Biochemist: The site on this bacterial GCN5-related N-acetyltransferase mixes greasy side chains, charges and a glycine-rich loop with exposed backbone. How does a 66-residue minibinder cover the first while satisfying the polar groups around them?

The target is: MTEPSLRRAIPSDAASIAELAERAYEKYVERIGRRPAPMDADYAALIDSANVWVLTRDGHLVGSLVTIVNDDHLLLDSIAVAPDAQGSGYGALLLRRTDDDAHDAGLTEVRLYTNAAMTENIAMYPRYGYVETHRGGQDGFRRVFFSKRLDN

The binder starts as: MTQDELVDKFFDVFLYYGQTDDEEAFKRLKELYEELVKQGVKFNDYVLDILAEIYKKNGYEFKYRN

This is the structural model for those sequences.
Amino acid sequence: MTEPSLRRAIPSDAASIAELAERAYEKYVERIGRRPAPMDADYAALIDSANVWVLTRDGHLVGSLVTIVNDDHLLLDSIAVAPDAQGSGYGALLLRRTDDDAHDAGLTEVRLYTNAAMTENIAMYPRYGYVETHRGGQDGFRRVFFSKRLDN
Amino acid sequence: MTQDELVDKFFDVFLYYGQTDDEEAFKRLKELYEELVKQGVKFNDYVLDILAEIYKKNGYEFKYRN
């Protein structure tokens, strides 16, 4: 079994990342009642302005991660794993990269939010050190907000 | 495989099942859960409630609560 490779995205990856986001999130559209933000994101712009990572296996894109450095925290903006690569632990690998992005930026807090309908994700995050901080509407979405404090 | 690696795989399959209702994903999820319980791993009530619903949907009784 070939080990996956994690690297920074380059501009030529933007289309592949967008395609991955379409496949990874399309099954949530029915639950949410609208397209999740990662399906409509401008990945070329994000590659230029944020931390964008791609995970590849056997020459195929199997995961992507977008993190954004803010003044006092790192935002996990989006995480995607290809449907045909699910079950290999790649989500956890990308969550560890998120922690490393925060560390590399000198930050001790990671924040994220997810749609309230993504119940499995909400159930999972506490295992990886996240604590729910609040719930609320944002940009017309019902969201659940999490924070993780990192040790340094 | 370490316990943490097994938990990582469990959650990856847990999320995948939630997206797809895939029968093979359910079989793998059940195997991973049973092994983790055998190793003494505890899951929060939210995970356990979702697992109970998944088991019921697939015709199984869920009896390994904490």

Structural biologist: It uses mainly its first and third helices. Nothing here is measured: structures and effects alike come from computer prediction. Each mutant is compared with the baseline, the best binder so far.

Biochemist: Binder Y46, in helix 3, rests on target A123. Is Y46K expected to increase affinity?

Structural biologist: No, a decrease is expected. Lysine keeps that contact and forms a salt bridge with target E132, but sits near target R135. Repulsion there, or losing the ring, may outweigh the bridge.

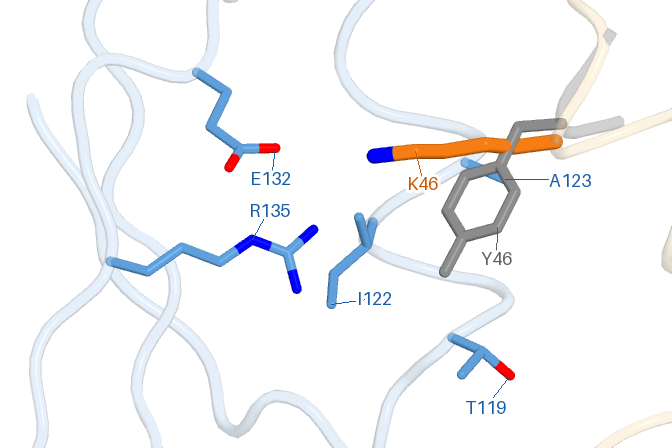
Y46K beside target A123, E132 and R135, with the old side chain gray, the new one orange and target residues blue. These views use one predicted model apiece and draw its polar contacts as dashes; a bond that most other predictions lack is treated as absent in the text.

Biochemist: L15, in helix 1, touches target E120, N121 and M124. What is the net effect of L15V?

Structural biologist: A predicted loss. Valine no longer reaches E120, and hydrogen bonds from binder Q19 and N44 disappear, suggesting that the binder settles differently in this background.

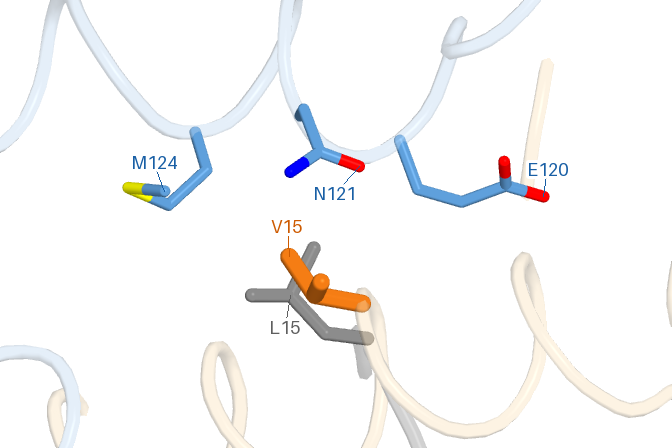
L15V with target E120, N121 and M124.

Biochemist: V7, in helix 1, lies against target R127. Up, down or flat for V7R?

Structural biologist: Sharply down in the prediction, with no reliable placement of the binder. A long, positive side chain facing another arginine probably brings both crowding and repulsion.

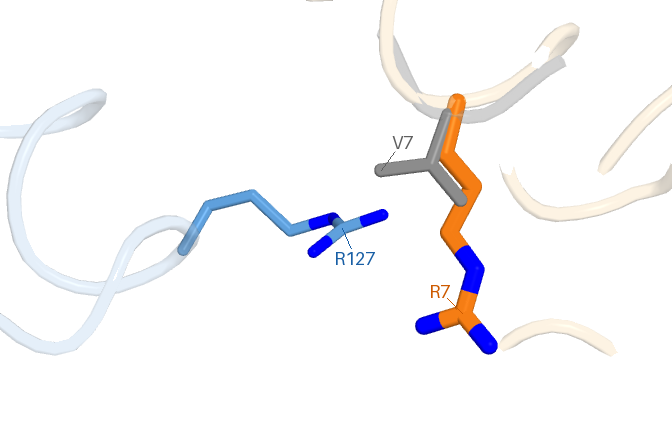
V7R with target R127.

Biochemist: I50, in helix 3, meets target T119 and E120. Should I50V raise affinity?

Structural biologist: No, it is expected to fall. Valine keeps both neighbors, but binder Q19, R28 and N44 lose hydrogen bonds to the target. The local contacts don't explain that.

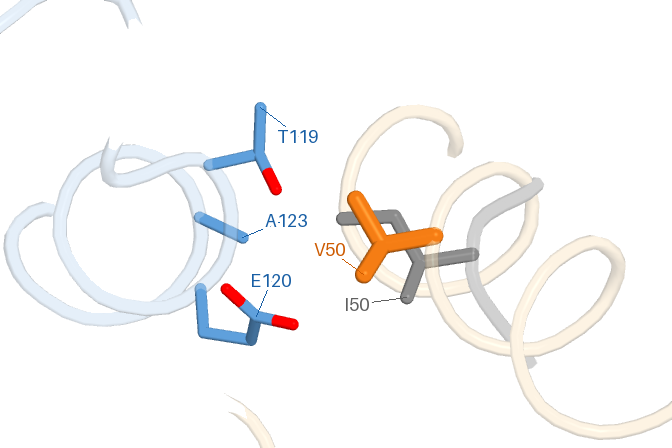
I50V with target T119, E120 and A123.

Biochemist: F14, in helix 1, covers target E120 and A123. What does F14L do overall?

Structural biologist: It gives a predicted gain and becomes the baseline. Leucine touches only E120. Binder D8 switches its salt bridge from target R96 to R127, and binder Q19 leaves target Y28 for P83 and the V81 backbone. Removing the ring may let the helix seat better.

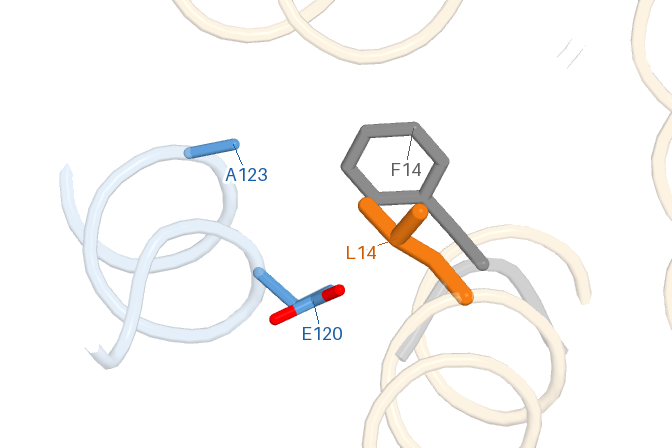
F14L with target E120 and A123.

Biochemist: Q19, at the end of helix 1, now hydrogen-bonds to the backbone of target A24 and V81 and touches P83. Which way does Q19L go?

Structural biologist: Far down, by the prediction, and no dependable complex emerges. Leucine cannot make hydrogen bonds with its side chain, so it would probably leave those backbone groups covered but unsatisfied.

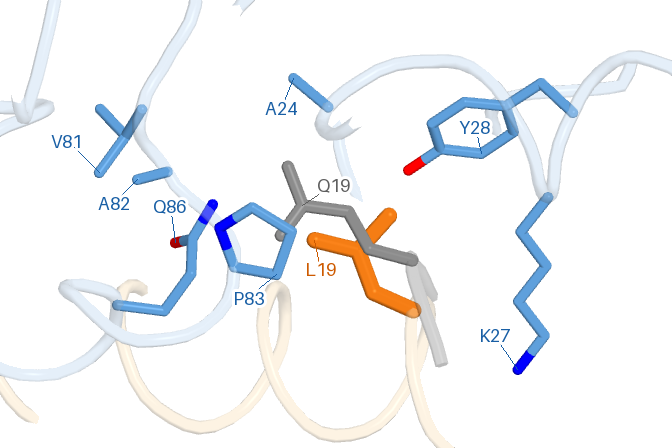
Q19L with target A24, V81 and P83.

Biochemist: I50 still contacts target T119 and E120. Is I50V expected to increase affinity on this baseline?

Structural biologist: Yes, an increase is expected, and it is carried forward. Valine retains both contacts, this time without losses elsewhere. Only F14L distinguishes the two backgrounds, and positions 14 and 50 both touch target E120, so their fit is plausibly coupled.

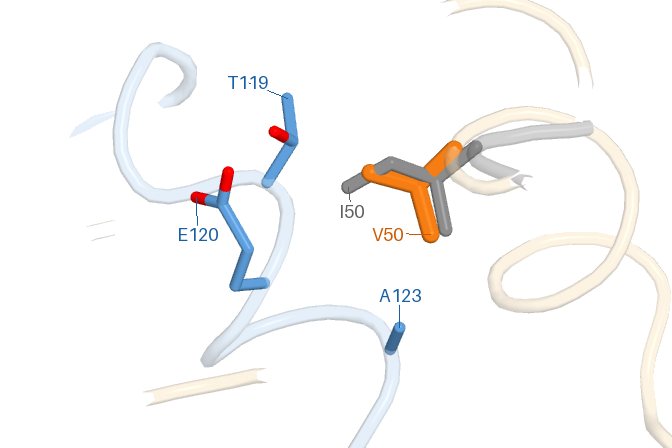
I50V with target T119, E120 and A123.

Biochemist: D21, in the loop after helix 1, forms a salt bridge with target K27. What is the net effect of D21E?

Structural biologist: Essentially none is predicted, so the baseline stands. The longer acid pairs with target R31 instead, apparently an even trade.

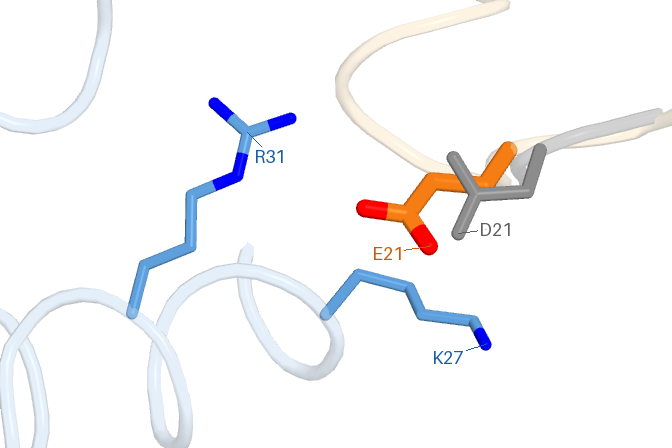
D21E with target K27 and R31.

Biochemist: K9, in helix 1, leans on target G87. Up, down or flat for K9I?

Structural biologist: Flat, as computed, and it isn't kept. Isoleucine makes no lasting contact, while binder D12 gains a hydrogen bond to the G87 backbone. The lysine's contact seems dispensable.

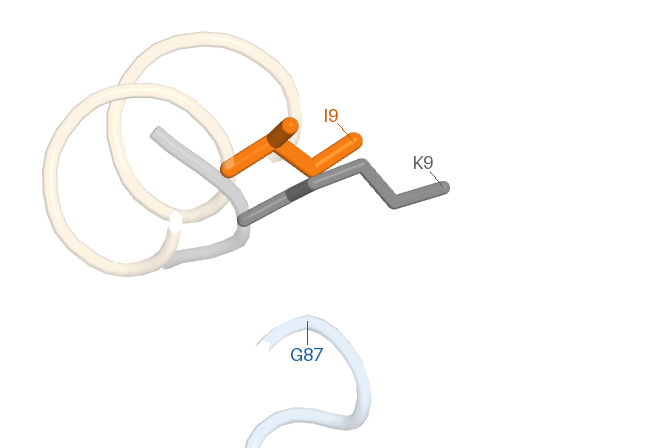
K9I with target G87.

Biochemist: L15 still sits against target E120, N121 and M124. Should L15V raise affinity now?

Structural biologist: Yes, the prediction improves, giving a new baseline. Valine touches just M124. Fewer contacts don't explain a gain, but with positions 14 and 50 already trimmed, a smaller residue may suit the way the binder now sits.

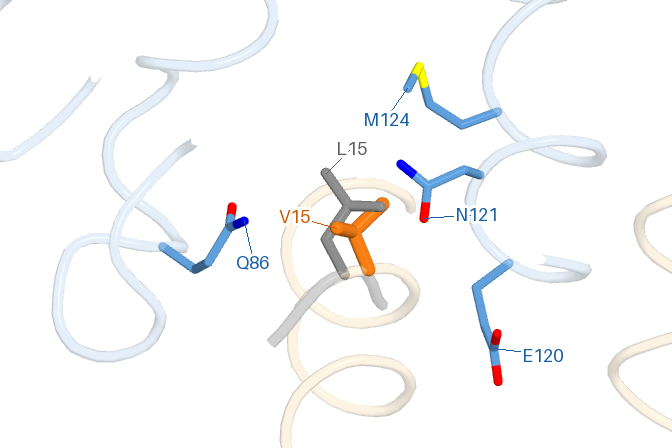
L15V with target E120, N121 and M124.

Biochemist: Q19 now touches target P83 and hydrogen-bonds to Q86 and the V81 backbone. What comes of Q19E?

Structural biologist: A large predicted loss. Glutamate keeps the Q86 bond but leaves V81 and P83 for target Y28. Like leucine, it lacks the amide NH₂ that can donate to a backbone carbonyl, which could account for both results.

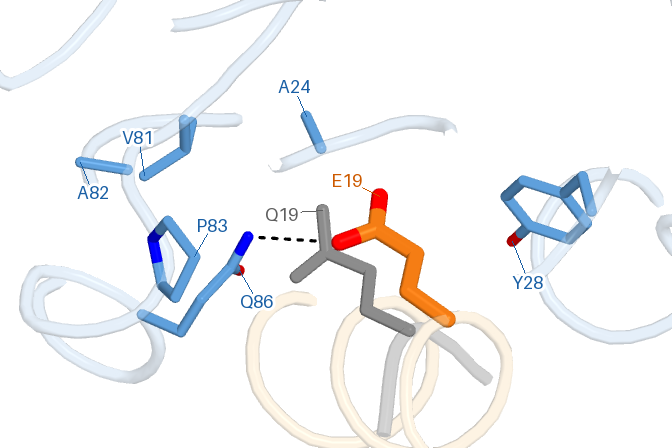
Q19E with target Y28, V81, P83 and Q86.

Biochemist: D12, in helix 1, touches target G87 and hydrogen-bonds to the G89 backbone. Which direction for D12Y?

Structural biologist: Steeply down, as modelled. Tyrosine spreads over target G87, G89 and A92, but the hydrogen bond goes. This loop probably suits a compact carboxylate that accepts bonds from backbone NH groups.

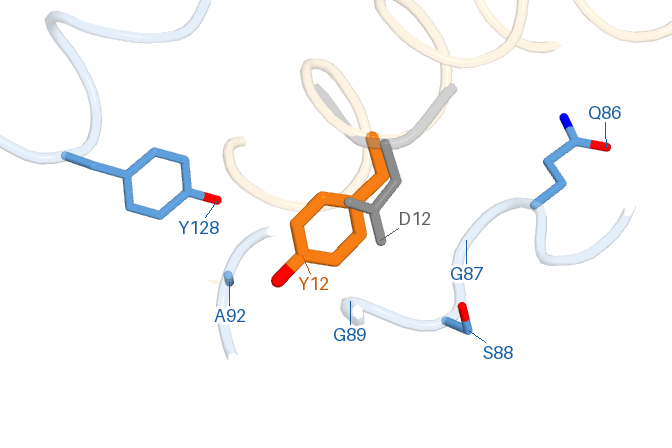
D12Y with target G87, G89 and A92.

Biochemist: D12 holds that loop, while D4, earlier in the helix, makes a salt bridge and a backbone hydrogen bond with target R127. Is D4S/D12E expected to increase affinity?

Structural biologist: No, a large decrease is expected. Serine hydrogen-bonds to R127 but gives up the salt bridge. Glutamate keeps the loop contacts, though binder D8 loses target Y128. The missing charge or the longer acid could be responsible; this mutant can't separate them.

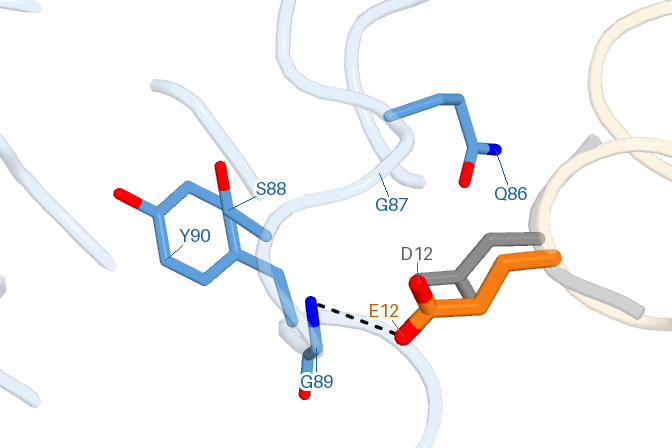
D12E with target G87, S88 and G89.

Biochemist: L14 rests against target E120. What is the net effect of L14Y?

Structural biologist: A large predicted loss, with the binder's position left uncertain. Since leucine also outperformed phenylalanine, an aromatic ring is probably too bulky here.

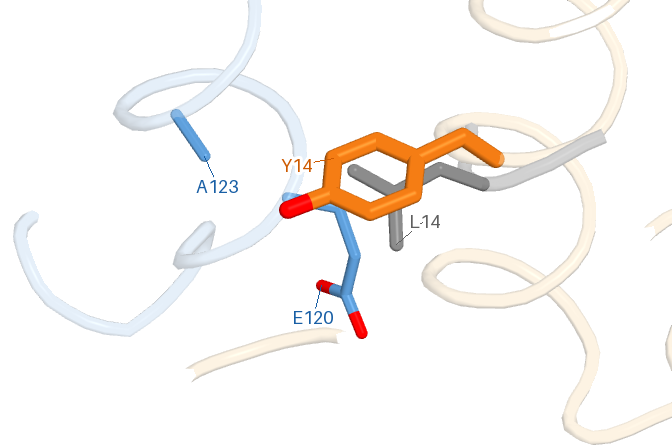
L14Y with target E120 and A123.

Biochemist: Y17, in helix 1, only grazes target E120, and V47, in helix 3, contacts target A123. Up, down or flat for Y17L/V47A?

Structural biologist: Far down in the prediction. Leucine finds no consistent partner, alanine hardly reaches A123, and binder D8 swings from target R127 back to R96. Either mutation might loosen the interface or the binder's own packing.

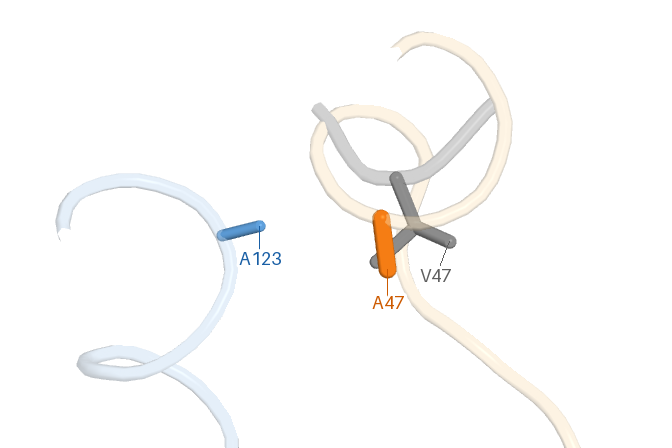
V47A with target A123.

Biochemist: V50 lies against target T119 and E120. Should V50Q raise affinity?

Structural biologist: No, a steep drop is expected. Glutamine hydrogen-bonds to T119 but loses E120, and binder Q19 slips off target P83. A long polar side chain seems a poor substitute for compact, branched packing, even with a new hydrogen bond.

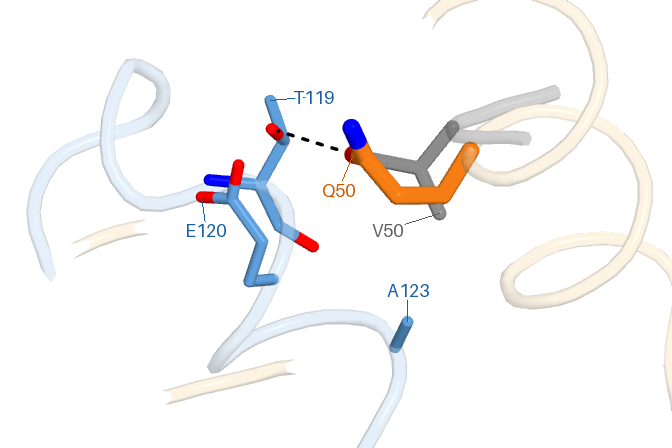
V50Q with target T119, E120 and A123.

Biochemist: Y16, in helix 1, covers target P83 and Q86, while D21 now only brushes target K27 and R31. What is the net effect of Y16G/D21E?

Structural biologist: A predicted gain, and both are kept. Glycine scarcely meets Q86, while glutamate lies along K27 and forms a salt bridge with R31. Binder V15 gains target N121, and binder Q19 gains target A24. Removing the ring may allow a closer approach, but Y16G never appears alone, and D21E was neutral on an earlier baseline, so neither gets sole credit.

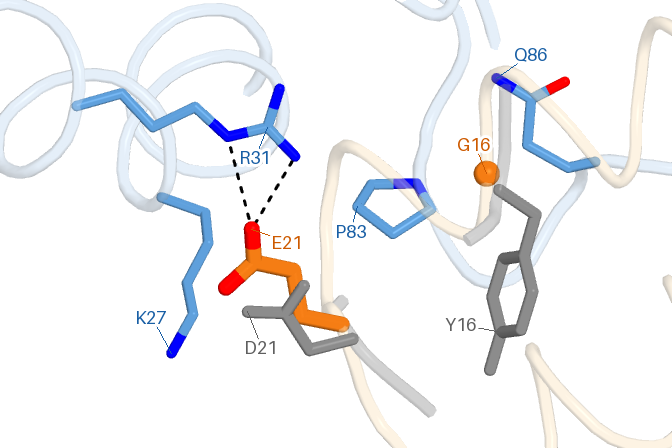
Y16G/D21E with target K27, R31, P83 and Q86.

Biochemist: Which design comes out best overall?

Structural biologist: That last one, F14L/L15V/Y16G/D21E/I50V. It is predicted to bind far better than the starting design, with a confidently modelled interface.

Its sequence is: MTQDELVDKFFDVLVGYGQTEDEEAFKRLKELYEELVKQGVKFNDYVLDVLAEIYKKNGYEFKYRN

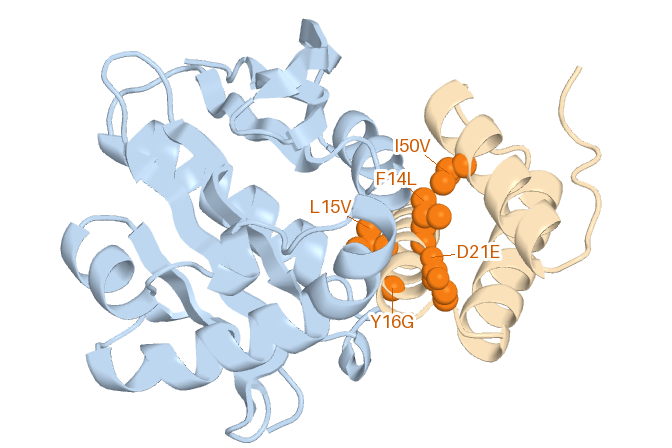
The final complex, with the target pale blue, the binder pale orange and side chains that differ from the start as orange spheres.

Biochemist: So what does this target want from a binder?

Structural biologist: The predictions favor modest aliphatic side chains against the target's T119 to M124 stretch: leucine at binder position 14 and valines at 15 and 50, with the valines helping only in the background containing L14. They also favor keeping binder V7 against target R127, and binder Y46 beside target A123, P126 and E132. Binder F11 covers target M124 and R127, though it is never varied.

Around that packing, they favor precise polar partners: the amide of binder Q19 for the target's V81 backbone and Q86, and binder D12 for the backbone of its glycine-rich loop. The best model also pairs binder D4 and D8 with target R127, and binder E21 with target R31, although no single mutation establishes those bridges' value. Position 9 looks more forgiving, and glycine at 16 is favored together with E21.

The predictions argue against aromatic rings at binder positions 12 and 14, positive charges at 7 and 46, glutamine at 50, and leucine or glutamate at 19. An extra contact is no guarantee of a better fit.